The target is a cupin type-2 domain-containing protein from Chloroflexota.

Target sequence: MRSTNLLENLTFHDDHPFAQPLYVDEDGRVIRFMLRPGQSITDHNVPSSPFYVVILKGHGVFAGADGVEHTFGPNTVLLFDKGETHAVRALDEELIFIGFLHGVEGTRPGKVGGALAHS

Starting nanobody, numbered sequentially along its chain: QLQLVESGGGLVQPGGSLRLSCAASGFKIGQYQMAWVRQPHGKGLEYIATIFAYVGMIWYSDSVKGRFTISRDNAKNTLYLQMNSLKPEDTAMYYCARLSAMGSSGTFEYKGQGTQVTVSS

Computed backbone of the complex, before any changes:
């Protein structure tokens, strides 16, 4: 069993969002996202995996395939369907969420990675 | 030895397009958050695009959003920047950078030598 507290050892970049891999293997990816107020992320390569989001701190504006924006805060789970585009923007406080993806062919890392790989 | 080599810069007219490439060696680019950073002559560095480790999620600065596209090819270990609708204010030295995986905020560990982009009639 490996563990980390998701609200400890946070890293934010002033100029851009930060996404920290926590654990990555053939079966899945666990990524922690850390955004300062007003920072946003989007995608141009939507993976062949559902994208699960758990919001831990702050509030963000999230949008899926229909482009309709919704605001969510802590203790919320979001599911983006396989192939669904997604966007997020942090509001007026630091936004922290985790994202989970399945392992799919062509995206597998070949070996274990992330901050928990060596703990 | 870790190395990043940018290429594809040049002289182009306003409204034109260029595609920058960054060949990486000594590490796998898909395992790190990678960025394009530019420096206009006599100015500071500006982050313009980043792509996250292990996921195909990205960020663009407002100055390039809608015109530039970052991408990577993990099999070729190469990062790309497609630049469309170029403007004179895009004139700068362009660098490919590997960001700190666990380090201090706003710091990159490695940067290439850069490739010059000049947008002028």
């Amino acid at each position: 069993m490996r563990s980390t507290n998701l609200l400890e050892n946070l890293t934010f970049h002033d100029d851009h969002p930060f996404a920290q891999p926590l654990y990555v293997d053939e079966d899945g990816r666990v990524i922690r996202f850390m955004l300062r107020p007003g920072q946003s992320i989007t995608d141009h390569n939507v993976p062949s995996s559902p994208f699960y989001v758990v919001i831990l701190k702050g509030h963000g504006v999230f949008a899926g395939a229909d482009g309709v924006e919704h605001t969510f805060g802590p203790n919320t789970v979001l599911l983006f369907d396989k192939g669904e585009t997604h966007a997020v923007r942090a509001l007026d406080e630091e936004l922290i969420f985790i994202g989970f993806l399945h392992g799919v062919e062509g995206t597998r890392p070949g070996k274990v990675g992330g901050a928990l790989a060596h703990s | 030895q870790l190395q990043l080599v940018e290429s594809g810069g040049g002289l182009v007219q306003p409204g034109g397009s260029l595609r920058l490439s960054c060949a990486a060696s000594g590490f796998k680019i898909g395992q790190y958050q990678m960025a394009w950073v530019r420096q206009p002559h006599g100015k500071g560095l500006e982050y313009i695009a980043t792509i996250f480790a292990y996921v195909g999620m990205i960020w663009y600065s407002d100055s390039v959003k809608g015109r530039f596209t970052i991408s990577r090819d993990n099999a070729k270990n190469t990062l790309y920047l497609q630049m469309n609708s170029l403007k004179p204010e895009d004139t700068a030295m362009y660098y490919c950078a590997r960001l700190s995986a666990m380090g201090s905020s706003g710091t990159f560990e490695y940067k290439g030598q850069g490739t010059q982009v000049t947008v002028s009639s």

The target's site combines nonpolar strand residues, including A19, P21, V24, I31, F33, I41 and F51, with more polar loops around H16 and H44. All structures and binding outcomes here are computed, not measured.

Problem: Do Y54W and G103H weaken or strengthen the binder's grip?

Solution: They greatly weaken the predicted grip. Y54 originally rests against target P21 and V24, while G103 grazes target T11. The mutant cannot be placed reliably, so its contacts are unknown; either larger side chain may crowd the interface.

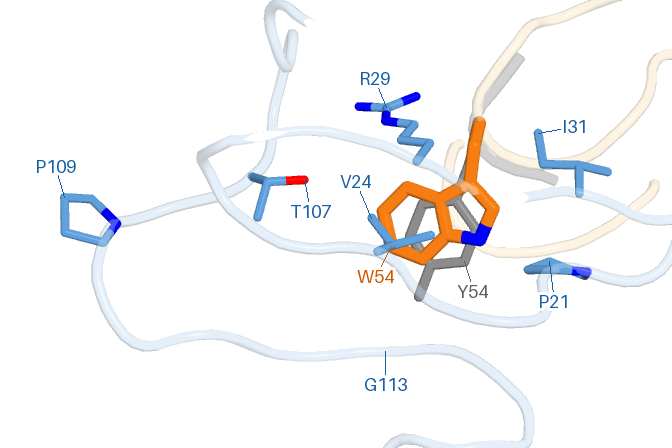
Y54W near target P21 and V24, with the old side chain gray, the new one orange and target residues blue. Dashes in these pictures mark polar contacts in a single prediction; the text follows the consensus of the predictions, so the two can differ.

Problem: Does the L99R, T107K mutant outperform the starting design?

Solution: No, it is predicted to bind far worse. L99 and T107 lightly touch target H16 and H13, respectively, and the mutant has no dependable pose. Long, positive side chains may suit this histidine-bearing loop poorly.

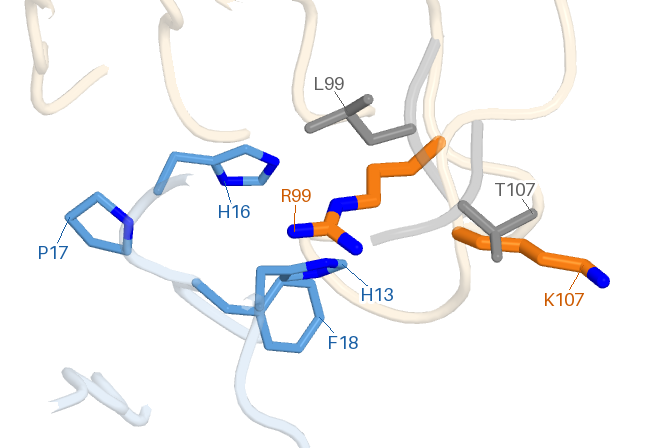
L99R and T107K, overlaid on the earlier pose, near target H13 and H16.

Problem: Do W59F and G103E weaken the interaction?

Solution: Yes, the modelled interaction weakens sharply. W59 covers target D15, H16 and P17, but the new contacts are uncertain. A smaller ring may cover this loop less well, or glutamate may fit badly near target T11.

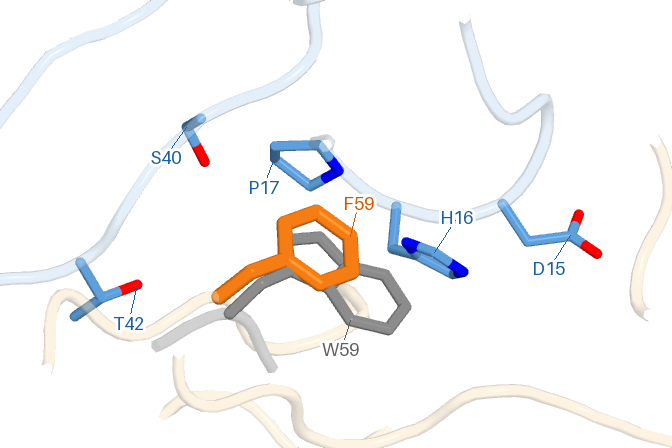
W59F beside target D15, H16 and P17.

Problem: Should the V55F, L99W mutant be considered a downgrade?

Solution: Yes, a large predicted downgrade. V55 nestles against target I31 and L101, and L99 brushes target H16. No convincing complex emerges, perhaps because at least one position lacks room for an aromatic ring.

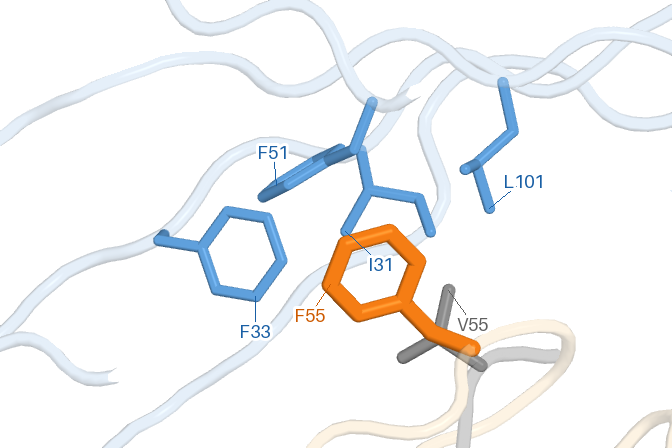
V55F beside target I31 and L101.

Problem: Do G56S and M57A reduce how well the binder holds on?

Solution: Yes, the expected hold is reduced. G56 skims target D43 to N45, while M57 reaches target F33, I41, F51 and H86. The mutant's placement is unclear, but alanine is probably too short to fill that largely hydrophobic patch.

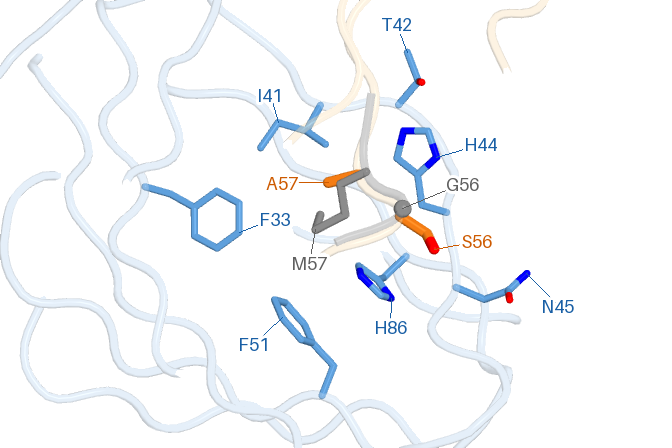
G56S and M57A near target F33, I41, H44 and F51.

Problem: Would F52W and S105A disrupt binding?

Solution: Yes, predicted binding is severely disrupted. F52 sits among target P17, A19, F33 and I41, and S105 hydrogen-bonds to the backbone of target F12. With no trustworthy new pose, both an oversized ring and the missing hydroxyl remain possible causes.

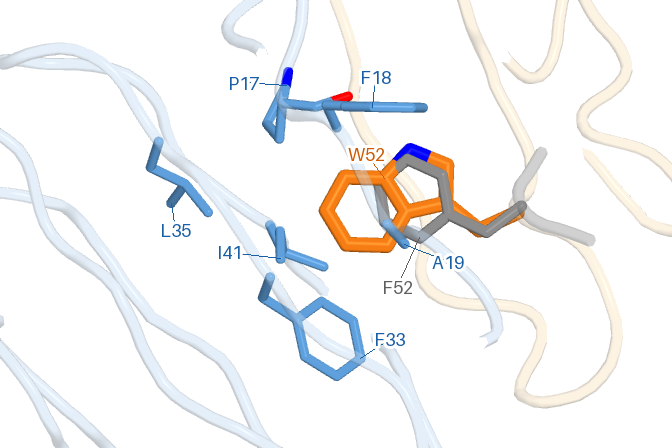
F52W among target P17, A19, F33 and I41.

Problem: Do Y54A and S100W loosen or tighten the grip?

Solution: They loosen the computed grip considerably. Alanine removes the ring lying on target P21 and V24, while tryptophan adds bulk where S100 just reaches target F18. Either could explain why the mutant finds no reliable position.

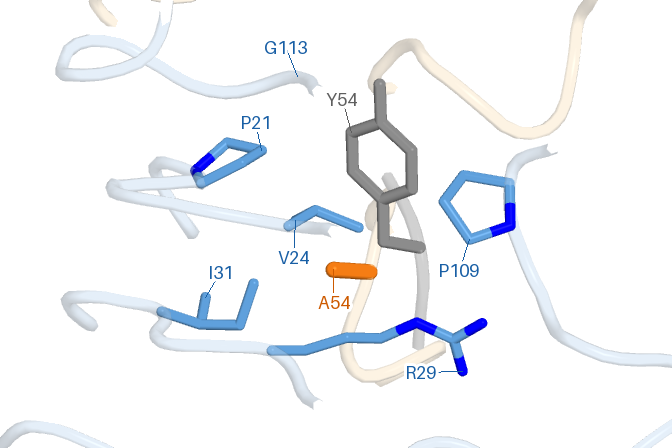
Y54A, overlaid on the earlier pose, near target P21 and V24.

Problem: Is it fair to say that the A53P, G56D mutant outperforms the starting design?

Solution: Yes, it is predicted to bind better, and both changes carry forward. P53 keeps alanine's contact with target P21 and adds A19. D56 turns a glancing contact into a hydrogen bond between its backbone and that of target H44. Both replacements restrict backbone freedom, which may steady this binder loop.

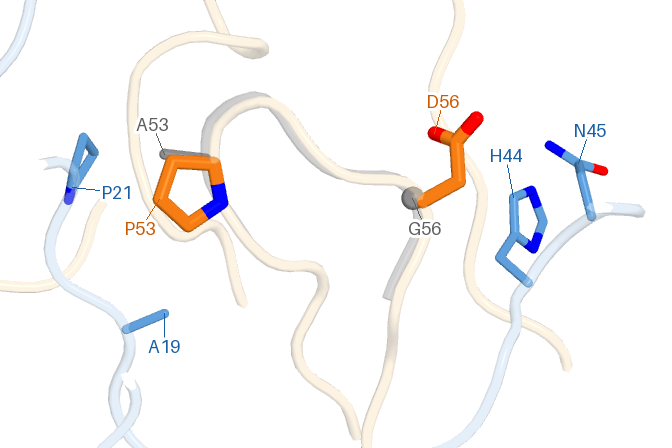
A53P and G56D near target A19, P21 and H44.

Problem: Do T50V and G103P weaken the interaction?

Solution: No, the predicted interaction is essentially unaffected, and neither change is kept. V50, similar in size to threonine, still meets target H16, and P103 only grazes target T11 and F12. Elsewhere, binder Q33 gains a hydrogen bond to target H16, possibly offsetting the contacts that binder Y47 and F52 lose with target H13 and F33, respectively.

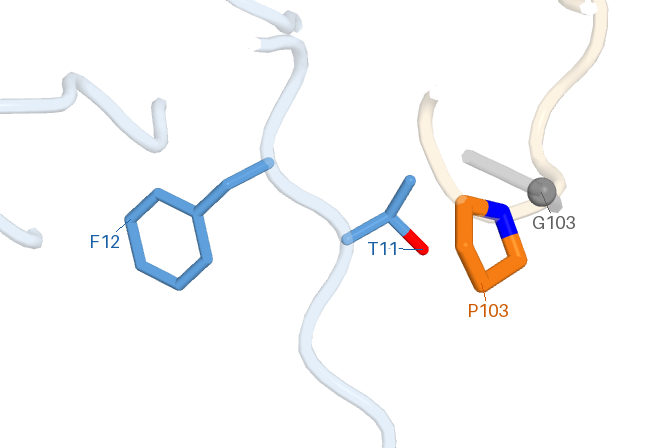
G103P beside target T11 and F12.

Problem: Is the T50H, I51H mutant a downgrade from the best design so far?

Solution: Yes, a steep downgrade is predicted. T50 lies against target H16, and I51 brushes target H44. The new contacts are unresolved; histidine may be too bulky at 50 or too polar at 51.

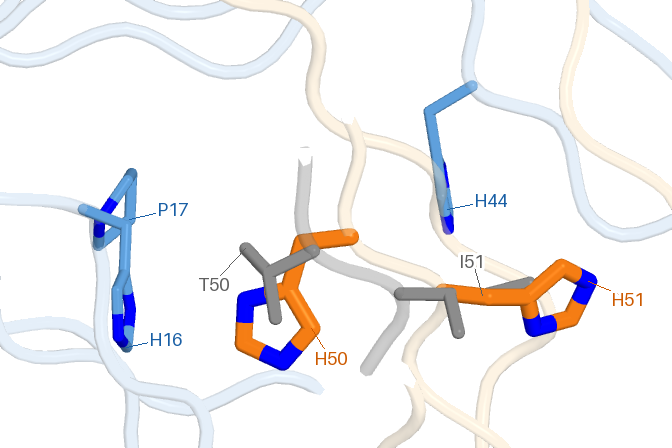
T50H and I51H near target H16, P17 and H44.

Problem: Do F52Y and Y54W reduce the binder's hold?

Solution: Yes, the modelled hold is much reduced. F52 occupies a nonpolar patch, and Y54 now adds a backbone hydrogen bond with target R29 to its packing. The mutant lacks a credible pose, perhaps from burying a hydroxyl at 52 or enlarging the ring at 54.

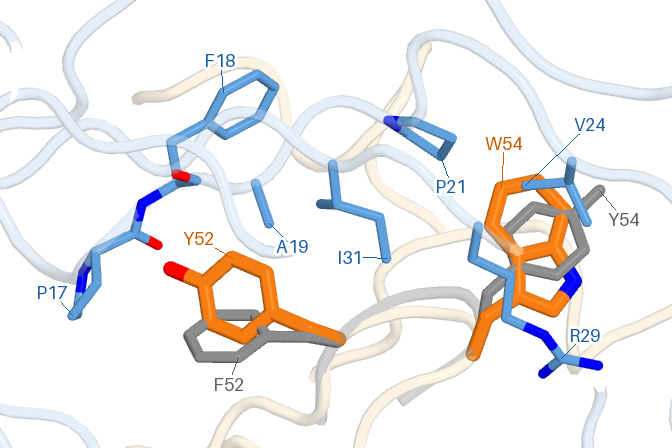
F52Y and Y54W, overlaid on the earlier pose, near target A19, P21 and R29.

Problem: Would I58A and T107G disrupt binding?

Solution: No, they enhance predicted binding, and both are kept. A58 gives up isoleucine's packing against target T42, D43 and H44 but retains the backbone hydrogen bond with T42, which binder Y60 now also contacts. G107, like threonine, scarcely meets target H13. The backbone pairing may matter more here than side-chain bulk.

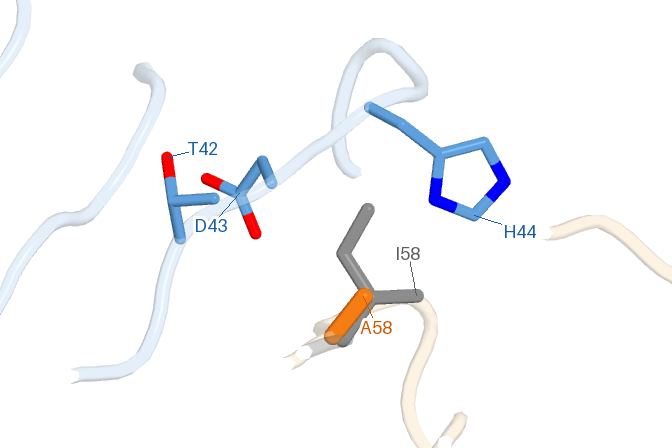
I58A beside target T42, D43 and H44.

Problem: Do A101N and M102D weaken or strengthen the grip?

Solution: They strengthen the predicted grip, and both join the best design so far. A101 only skims target F18, whereas N101 settles against target P21. M102 has no consistent partner at this stage, while D102 lightly touches target T11, F18 and Q20. The added packing may help, as may a polar residue replacing an idle hydrophobic one.

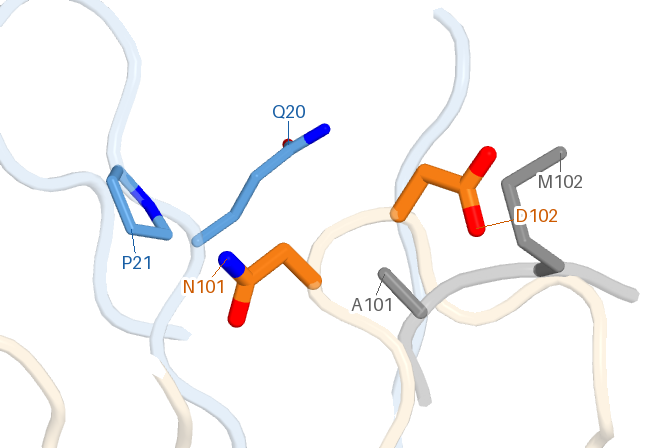
A101N and M102D near target Q20 and P21, with the old binder overlaid on the new pose.

Problem: Does the Q33F, Y54Q mutant outperform the best design so far?

Solution: No, its computed binding falls far short. Binder Q33 hydrogen-bonds to the backbone of target P17 and A19, which a phenylalanine side chain cannot do. Y54Q removes the ring lying across target P21, V24 and R29. No reliable arrangement emerges, and either loss could be responsible.

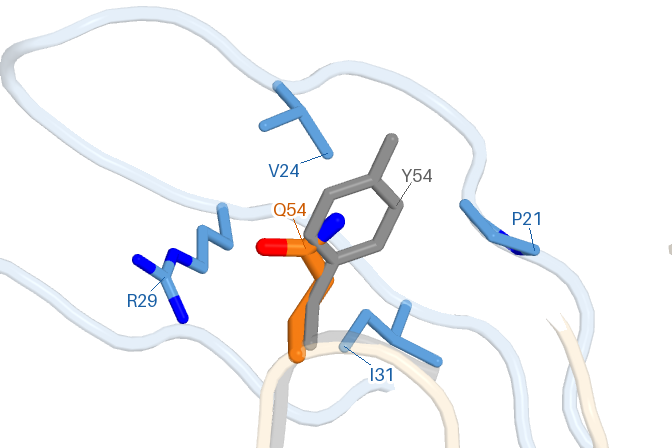
Y54Q, overlaid on the earlier pose, near target P21, V24 and R29.

Problem: Do Q33F and A58W weaken the interaction?

Solution: Yes, the predicted interaction is much weaker. Binder F33 touches target F18 and A19 but loses glutamine's hydrogen bonds. W58 leans on target D43 and H44, without the backbone bond to T42. Other contacts come and go, with binder Y60 leaving target T42. Extra bulk seems a poor substitute for those hydrogen bonds.

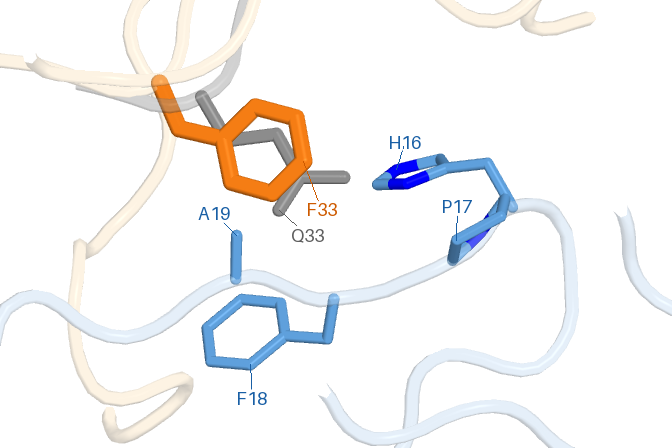
Q33F beside target P17, F18 and A19.

Problem: Should the Q31E, M57L mutant count as a downgrade?

Solution: No, it is a predicted lateral move and is not kept. Where Q31 grazes target P21, E31 forms a salt bridge with target K111. L57 retains methionine's contacts with target I41, F51 and H86 and adds F33 and D43. These contacts do not explain the lack of gain.

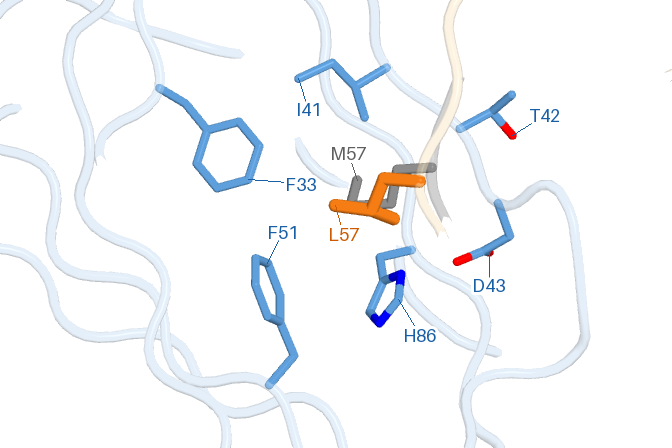
M57L among target F33, I41, F51 and H86.

The best design overall carries A53P, G56D, I58A, A101N, M102D and T107G. It is predicted to bind far better than the start, with moderate confidence in its modelled interface.

Final sequence: QLQLVESGGGLVQPGGSLRLSCAASGFKIGQYQMAWVRQPHGKGLEYIATIFPYVDMAWYSDSVKGRFTISRDNAKNTLYLQMNSLKPEDTAMYYCARLSNDGSSGGFEYKGQGTQVTVSS

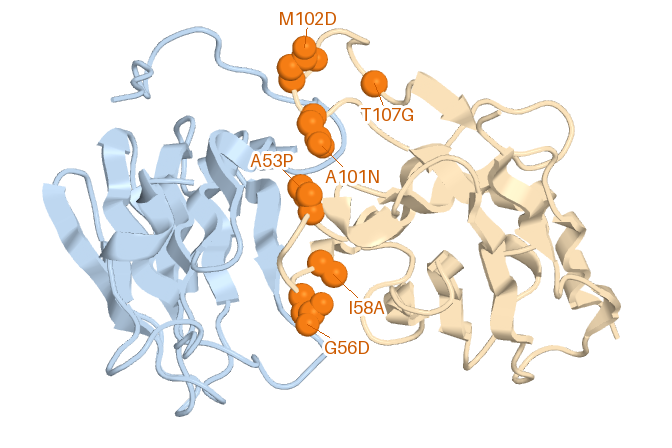
The final complex, with the target pale blue, the binder pale orange and side chains that differ from the start as orange spheres.

Because every mutant pairs two changes, preferences at single positions are inferences. The predictions favor a closely fitted hydrophobic core of binder F52, Y54 and V55 on the target's strands, with W59 over the loop around target H16. Binder position 57 appears to need a sizeable nonpolar side chain, such as methionine or leucine, and position 50 a compact one. Binder Q33 and the backbone at 58 supply hydrogen bonds to the target's backbone.

Around that core, the predictions favor binder P53 with D56, small residues at 58 and 107, and polar N101 with D102. They argue against resizing the core's rings, replacing Q33 with a nonpolar ring, or adding bulk at 55, 58, 99 or 100.